Substitutions in a minibinder against a peptidase C39-like protein

Target, a peptidase C39-like domain-containing protein from Enterobacteriaceae: MERKVFNASQQGDLDNLCGFYSVVNMMHWLYGNRIKRKPLFKTLVQYYDQHWPVIECLTSGMNSSQMDILLKCLKKARYSKYPITISQPFRMQRTQQTEQILKDCQAFLTSHEDGAILISDQYHWSVITHIDNEYLHFYDSWDYTRIKRTRYSLRRREGSYHLYPEAIYFIKRSEDIQ

Starting minibinder, 68 residues: QKVFNFSFDFLLKIFDFLKEMFPVLSLNSLKEIRDFFRENFDNFPPEYRKEISDFLEFIDDEIDEREQ

The two are predicted to dock like this:
Amino acid sequence: MERKVFNASQQGDLDNLCGFYSVVNMMHWLYGNRIKRKPLFKTLVQYYDQHWPVIECLTSGMNSSQMDILLKCLKKARYSKYPITISQPFRMQRTQQTEQILKDCQAFLTSHEDGAILISDQYHWSVITHIDNEYLHFYDSWDYTRIKRTRYSLRRREGSYHLYPEAIYFIKRSEDIQ
Amino acid sequence: QKVFNFSFDFLLKIFDFLKEMFPVLSLNSLKEIRDFFRENFDNFPPEYRKEISDFLEFIDDEIDEREQ
């Protein structure tokens, strides 16, 4: 299986645009070069702008509520020929443990070669494509390549990446719909 | 907000990005971007101010064109 053909779109030094790049990179991971990445990026920015001023994103990034709305853009007619199934498996759970969340993420990616996980920590939105026994592996717009599982925590701690259960999206191709 | 911690190179990249996005941005968003840089002008390092002034002139021209 040849994965080295694809390189993720890069955000450059504009750290707060990673939400847009992550959606583009997720779709590119799922559908390959059938996704025209610059047109998708501009469509996502335009869709965001219909709901919020873009300056808010440039200064503060986006939160998961805004990402929810942004992902609806992919259900619109222009992108409906690239169907995806989206779930947020950790939003309604009251008590969770870091190890169980990572185990569930790993199981999803293992079960779905045509899947990806859109995720945010306290710094960055990105796309997880594979989890092994030691690392999470990213298709990323900046400098995330791989991060140790032990670096993740549900609590904000120095030297860790914060897990936000509400900001974890299991996404897969859903070509079975047609 | 720590918007004034931008490196000069980072600021130039923001301006290039915004200019590229102008065609898909609403008039309201253009005005909010303009107001952000106007309101914070004096809080940027003096060496950034020529580039910010040039950007403000550019975005003012875009806003004026759309209001025609």

The site is mostly helical. The target presents a nonpolar surface of L14, L17, F41, V45, P53, V54, I55 and L58, along with charged or polar D13, D15, K42, Q46, D49 and T59. The binder meets it with its first two helices and the loop between them. All structures and binding outcomes here are computational estimates, and none has been measured. Each mutant is built on the current lead, initially the starting design, and compared with it.

Predicted binding after F17I/L18Y/V24T is far worse than that of the current lead. Binder F17 originally lies against target L14, L17, F41 and L58, while binder L18 touches L58 and V24 touches Q46. The mutant cannot be placed reliably on the target, so no single substitution can be blamed.

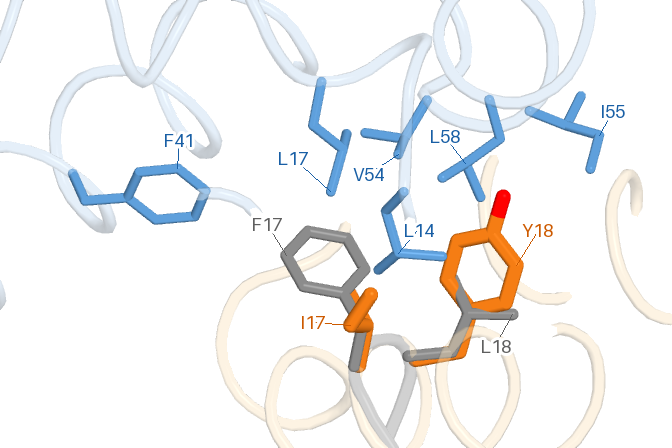
F17I and L18Y laid onto the earlier pose near target L14, L17, F41 and L58, with old side chains gray, new ones orange and target residues blue. Only one of the repeated predictions is pictured each time, with dashes for its possible hydrogen bonds; only those that persist from model to model count as bonds in the text.

For L18N/L25F/F36L, predicted affinity falls sharply. Three nonpolar contacts change together: binder L18 with target L58, L25 with target D49 and V54, and F36 with target I55 and T59. Again no trustworthy pose emerges, and the individual effects remain unknown.

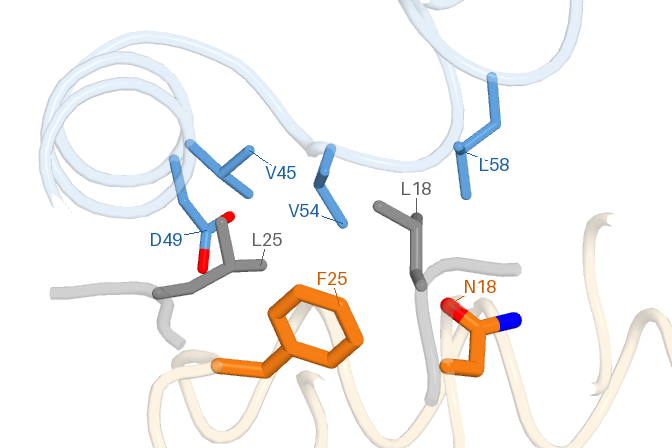
L25F and L18N near target V45, D49, V54 and L58.

I33T is predicted to be a better binder than the current lead. The smaller threonine in helix 2 keeps isoleucine's contact with target I55, and binder S29 gains a hydrogen bond to the backbone of target V54. Less bulk may let the helix settle close enough to form that bond. This mutant becomes the current lead.

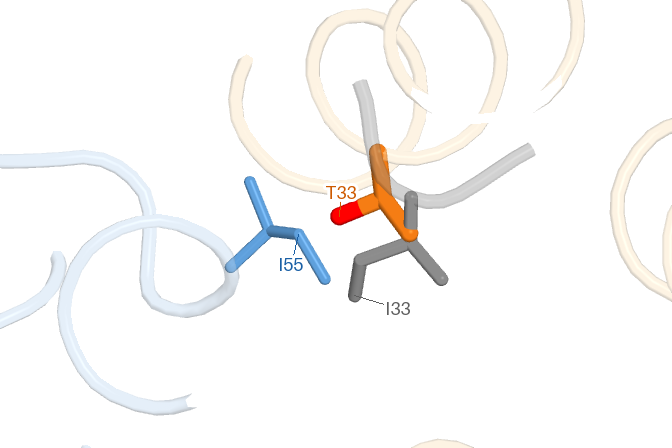
I33T beside target I55.

The F17Y mutant is expected to bind much less strongly. Tyrosine makes no consistent contact where phenylalanine touched target L14, L17, F41 and L58. Binder K13 also leaves target L14, and a new salt bridge from binder E20 to target K42 does not compensate. The added hydroxyl presumably fits poorly in such nonpolar surroundings. The lead keeps F17.

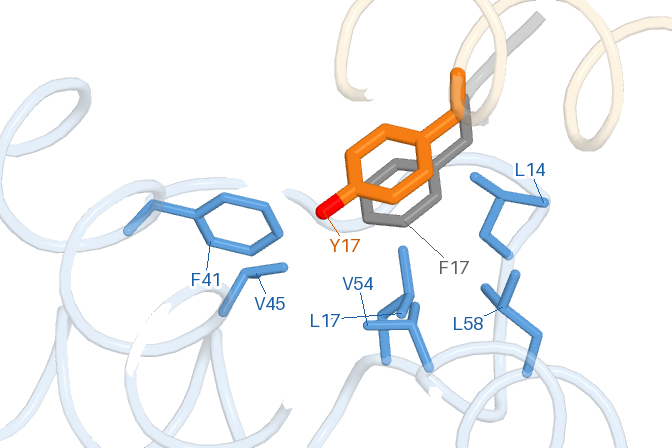
F17Y among target L14, L17, F41, V45, V54 and L58.

Modelled binding after L25M is on par with that of the current lead, which stays. Methionine in the binder's loop gives up leucine's contact with target D49 but still reaches V54. A flexible nonpolar side chain there seems sufficient.

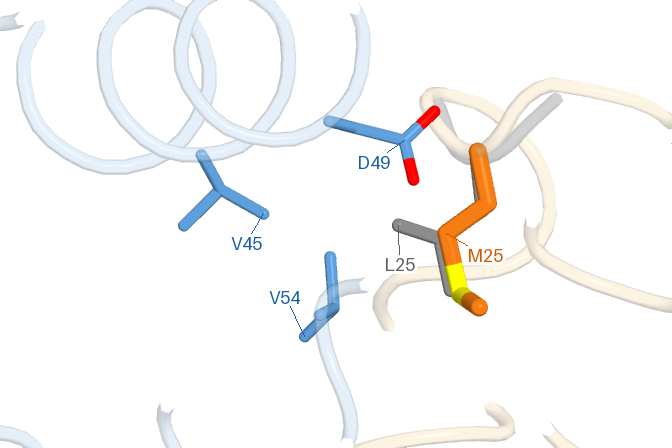
L25M near target V45, D49 and V54.

For S26I, computed affinity stays level, and the substitution is not kept. Binder S26 hydrogen-bonds to target D49 through both its hydroxyl and its backbone. Isoleucine retains only the backbone bond, which suggests the hydroxyl is dispensable.

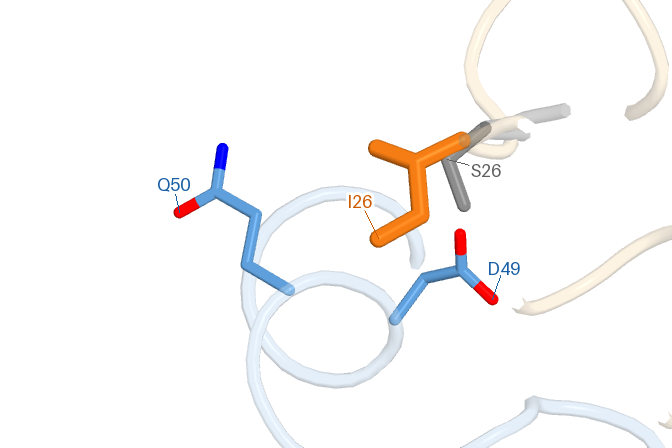
S26I near target D49 and Q50.

V24H is predicted to be a poorer binder than the current lead, and is dropped. At the end of helix 1, histidine touches target Q46 as valine does and adds a backbone hydrogen bond to it. Binder D9 also moves away from the like-charged target D13. Both changes look helpful, so the contacts do not explain the decline.

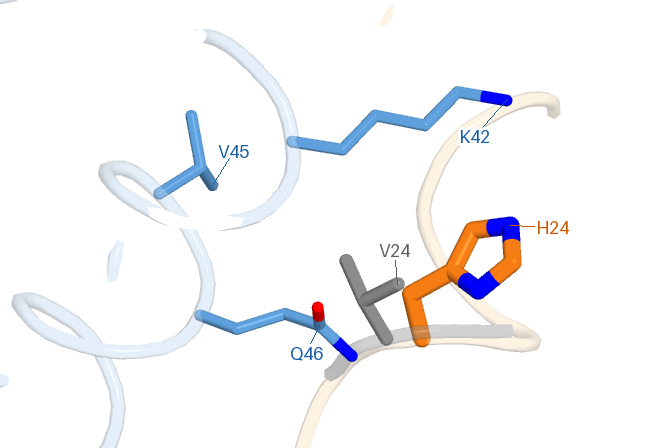
V24H near target K42, V45 and Q46.

The K2R/M21R/S29P mutant is expected to bind far more weakly, and has no dependable pose. In the lead, binder K2 makes no lasting contact, M21 rests against target K42 and V45, and S29 hydrogen-bonds to target D49 and V54. Arginine could be repelled by K42, and proline can neither donate hydrogen bonds nor sit easily in many helical positions, but these possibilities are not tested separately. None of the three is kept.

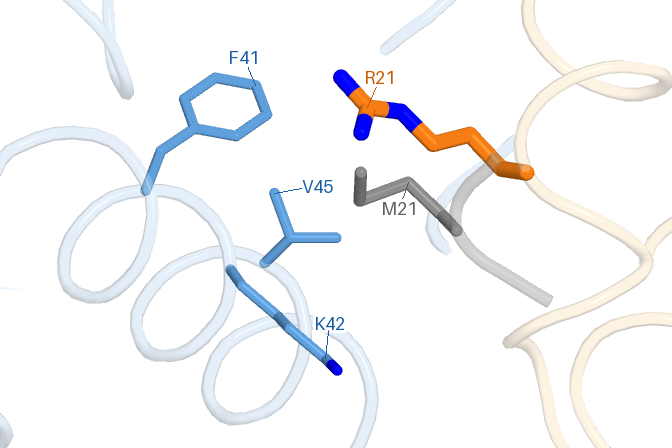
M21R near target F41, K42 and V45.

Predicted binding after D9E matches that of the current lead, which is unchanged. Glutamate still puts a negative charge near target D13. Binder F10 loses contact with D13 and binder T33 with target I55, at no evident cost.

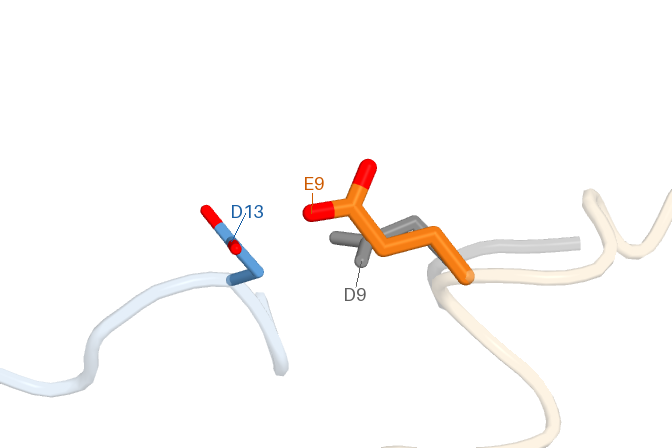
D9E beside target D13.

For L18E, expected affinity falls. Binder L18 touches target L58, whereas glutamate finds no stable partner and the pose shifts. Binder F10 and F17 leave target L14, and F37 leaves target I55. New contacts from binder F4, I14 and F17 to target T59, L58 and V54, respectively, do not make up for it. A carboxylate is probably too costly to bury here, and L18 stays.

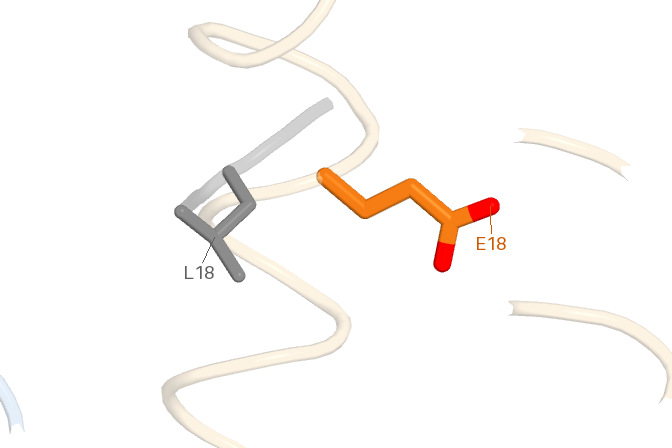
L18E, with the old binder laid onto the new pose and no target residue near enough to be drawn.

D9S is predicted to be on par with the current lead, and is not carried forward. Serine removes the like-charge pairing with target D13 and forms no persistent contact of its own. Together with D9E, this suggests the repulsion costs little.

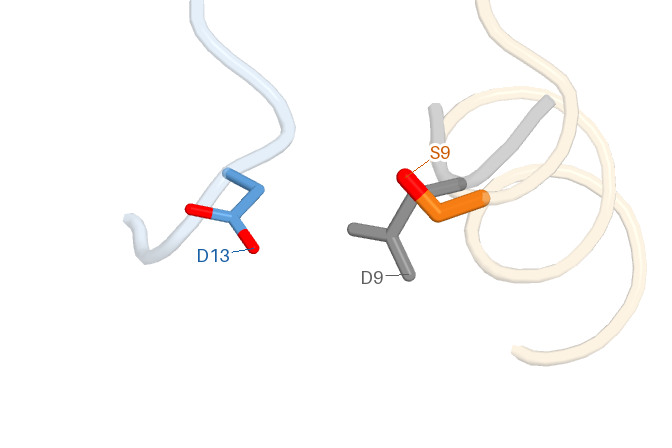
D9S near target D13.

The L25R mutant is expected to bind much less strongly, and is discarded. Arginine only grazes target D49 and V54, where leucine sat against both, and makes no salt bridge. Binder V24 gains a backbone hydrogen bond to target Q46, but binder S26 loses its bonds to D49 and S29 its bond to V54. Since methionine is tolerated, a nonpolar residue at 25 appears to hold the loop in position for those bonds.

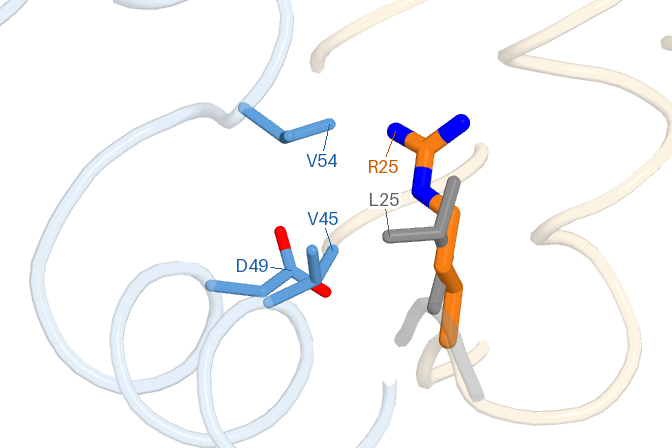
L25R near target V45, D49 and V54.

Computed binding after F10Y/E20L/F36Y is about equal to that of the current lead, which stands. Binder Y10 keeps the contacts with target D13 and L14 and adds a hydrogen bond to N16. Binder Y36 still meets target I55 and T59, while L20 loses glutamate's marginal contact with target K42. These two aromatic positions seem to accept a hydroxyl more readily than position 17, although opposing effects could cancel.

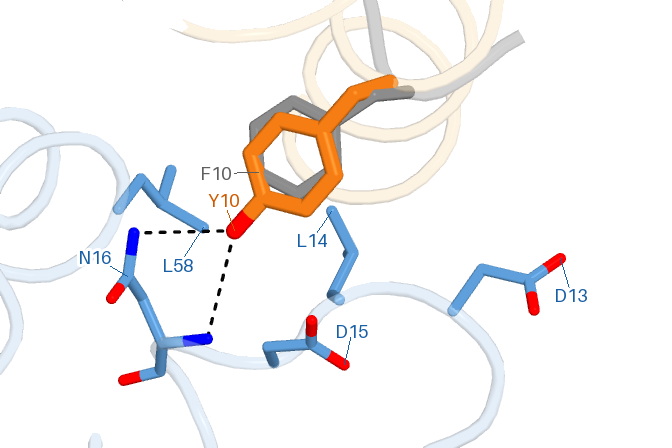
F10Y near target D13, L14, D15, N16 and L58.

For F17M, predicted affinity holds level, and F17 is retained. Of phenylalanine's target partners, methionine keeps only F41. Binder F10 moves from target D13 and L14 to D15 and L17, and binder K13 trades its contact with L14 for a hydrogen bond to the backbone of target Q11. That rearrangement may offset the lost contacts. Set beside F17Y, this suggests nonpolar character matters more than the ring.

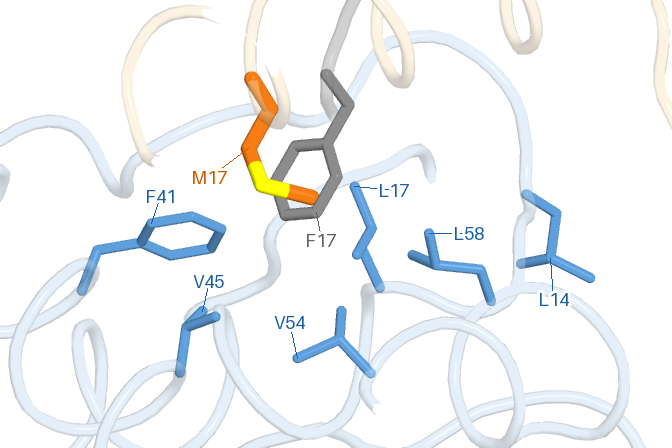
F17M among target L14, L17, F41, V45, V54 and L58.

S29E is expected to be a poorer binder than the current lead. Glutamate touches target D49, P53 and V54 and hydrogen-bonds to the backbone of V54 and I55. However, it replaces serine's hydrogen bond to D49 with a neighbouring negative charge, and binder F10 and T33 lose their contacts with target D13 and I55. Repulsion plausibly outweighs the added contacts, and S29 stays.

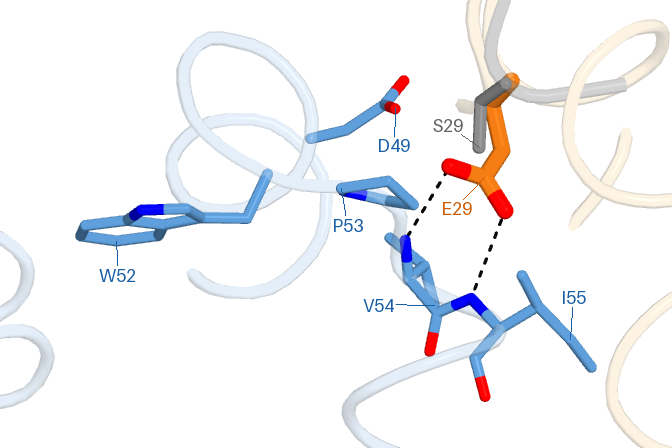
S29E near target D49, W52, P53, V54 and I55.

The F10R/I14M/S26M mutant is predicted to bind more strongly. Binder R10 gives up phenylalanine's contact with target L14 but still touches D13, hydrogen-bonds to its backbone and forms a salt bridge with D15. Binder M14 reaches target L58, where isoleucine touched L14. Binder M26 keeps the backbone bond to target D49 and lies against it in place of the hydroxyl bond. Binder F17 also gains target V45 and S29 gains P53, while K13 leaves L14. Arginine suits this acidic patch, but its share of the gain is not isolated. This mutant becomes the current lead.

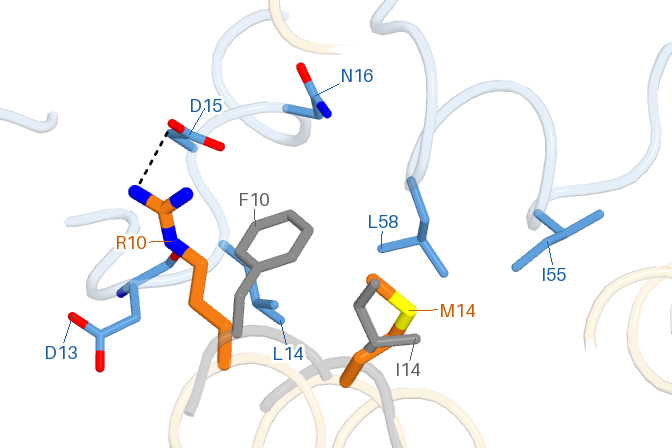
F10R and I14M near target D13, L14, D15, N16, I55 and L58.

Modelled binding after L18F/V24I/E32A is on par with that of the current lead, so these substitutions are not kept. Binder F18 extends from target L58 to V54 and I55, I24 adds target K42 to Q46, and A32 still touches target P53. Binder K13 regains target L14, F17 reaches V54, and D9 moves away from D13. The contacts do not show why this broader interface brings no gain.

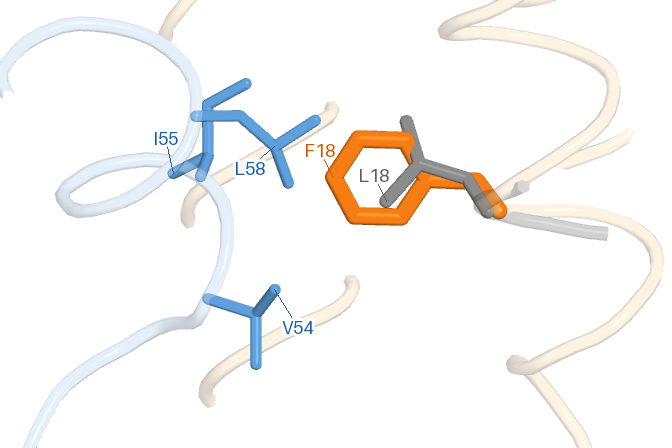
L18F near target V54, I55 and L58.

The best design overall carries F10R/I14M/S26M/I33T. It has a confidently modelled interface and is predicted to bind far better than the starting design.

Final sequence: QKVFNFSFDRLLKMFDFLKEMFPVLMLNSLKETRDFFRENFDNFPPEYRKEISDFLEFIDDEIDEREQ

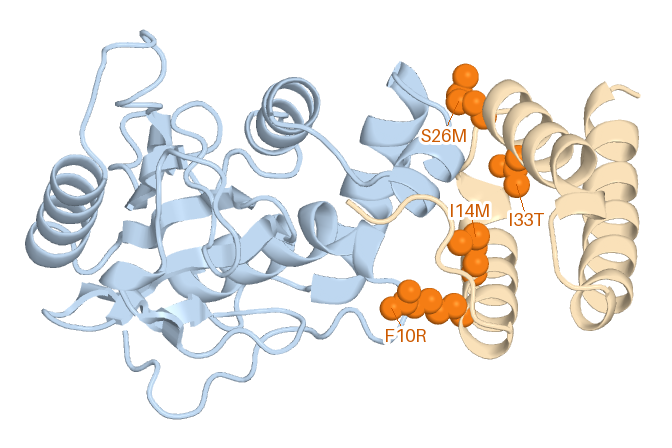
The whole final complex, with the target pale blue, the binder pale orange and side chains that differ from the start as orange spheres.

The predictions favor a nonpolar binder face over target L14, L17, F41, V45, V54 and L58: phenylalanine or methionine at binder 17, leucine at 18, and leucine or methionine at 25. Binder M21, F36 and F37 extend that face in the best design, though none is tested alone. Around target D49 and V54, the favored arrangement is a backbone hydrogen bond from binder 26, a small neutral donor such as serine at 29, and threonine over isoleucine at 33, next to target I55. Arginine at binder 10, facing target D13 and D15, is favored as part of a set with methionines at 14 and 26. Binder 9 tolerates either acid or serine. The predictions argue against tyrosine at binder 17, glutamate at 18 or 29, histidine at 24 and arginine at 25, and against assuming that extra contacts alone mean tighter binding.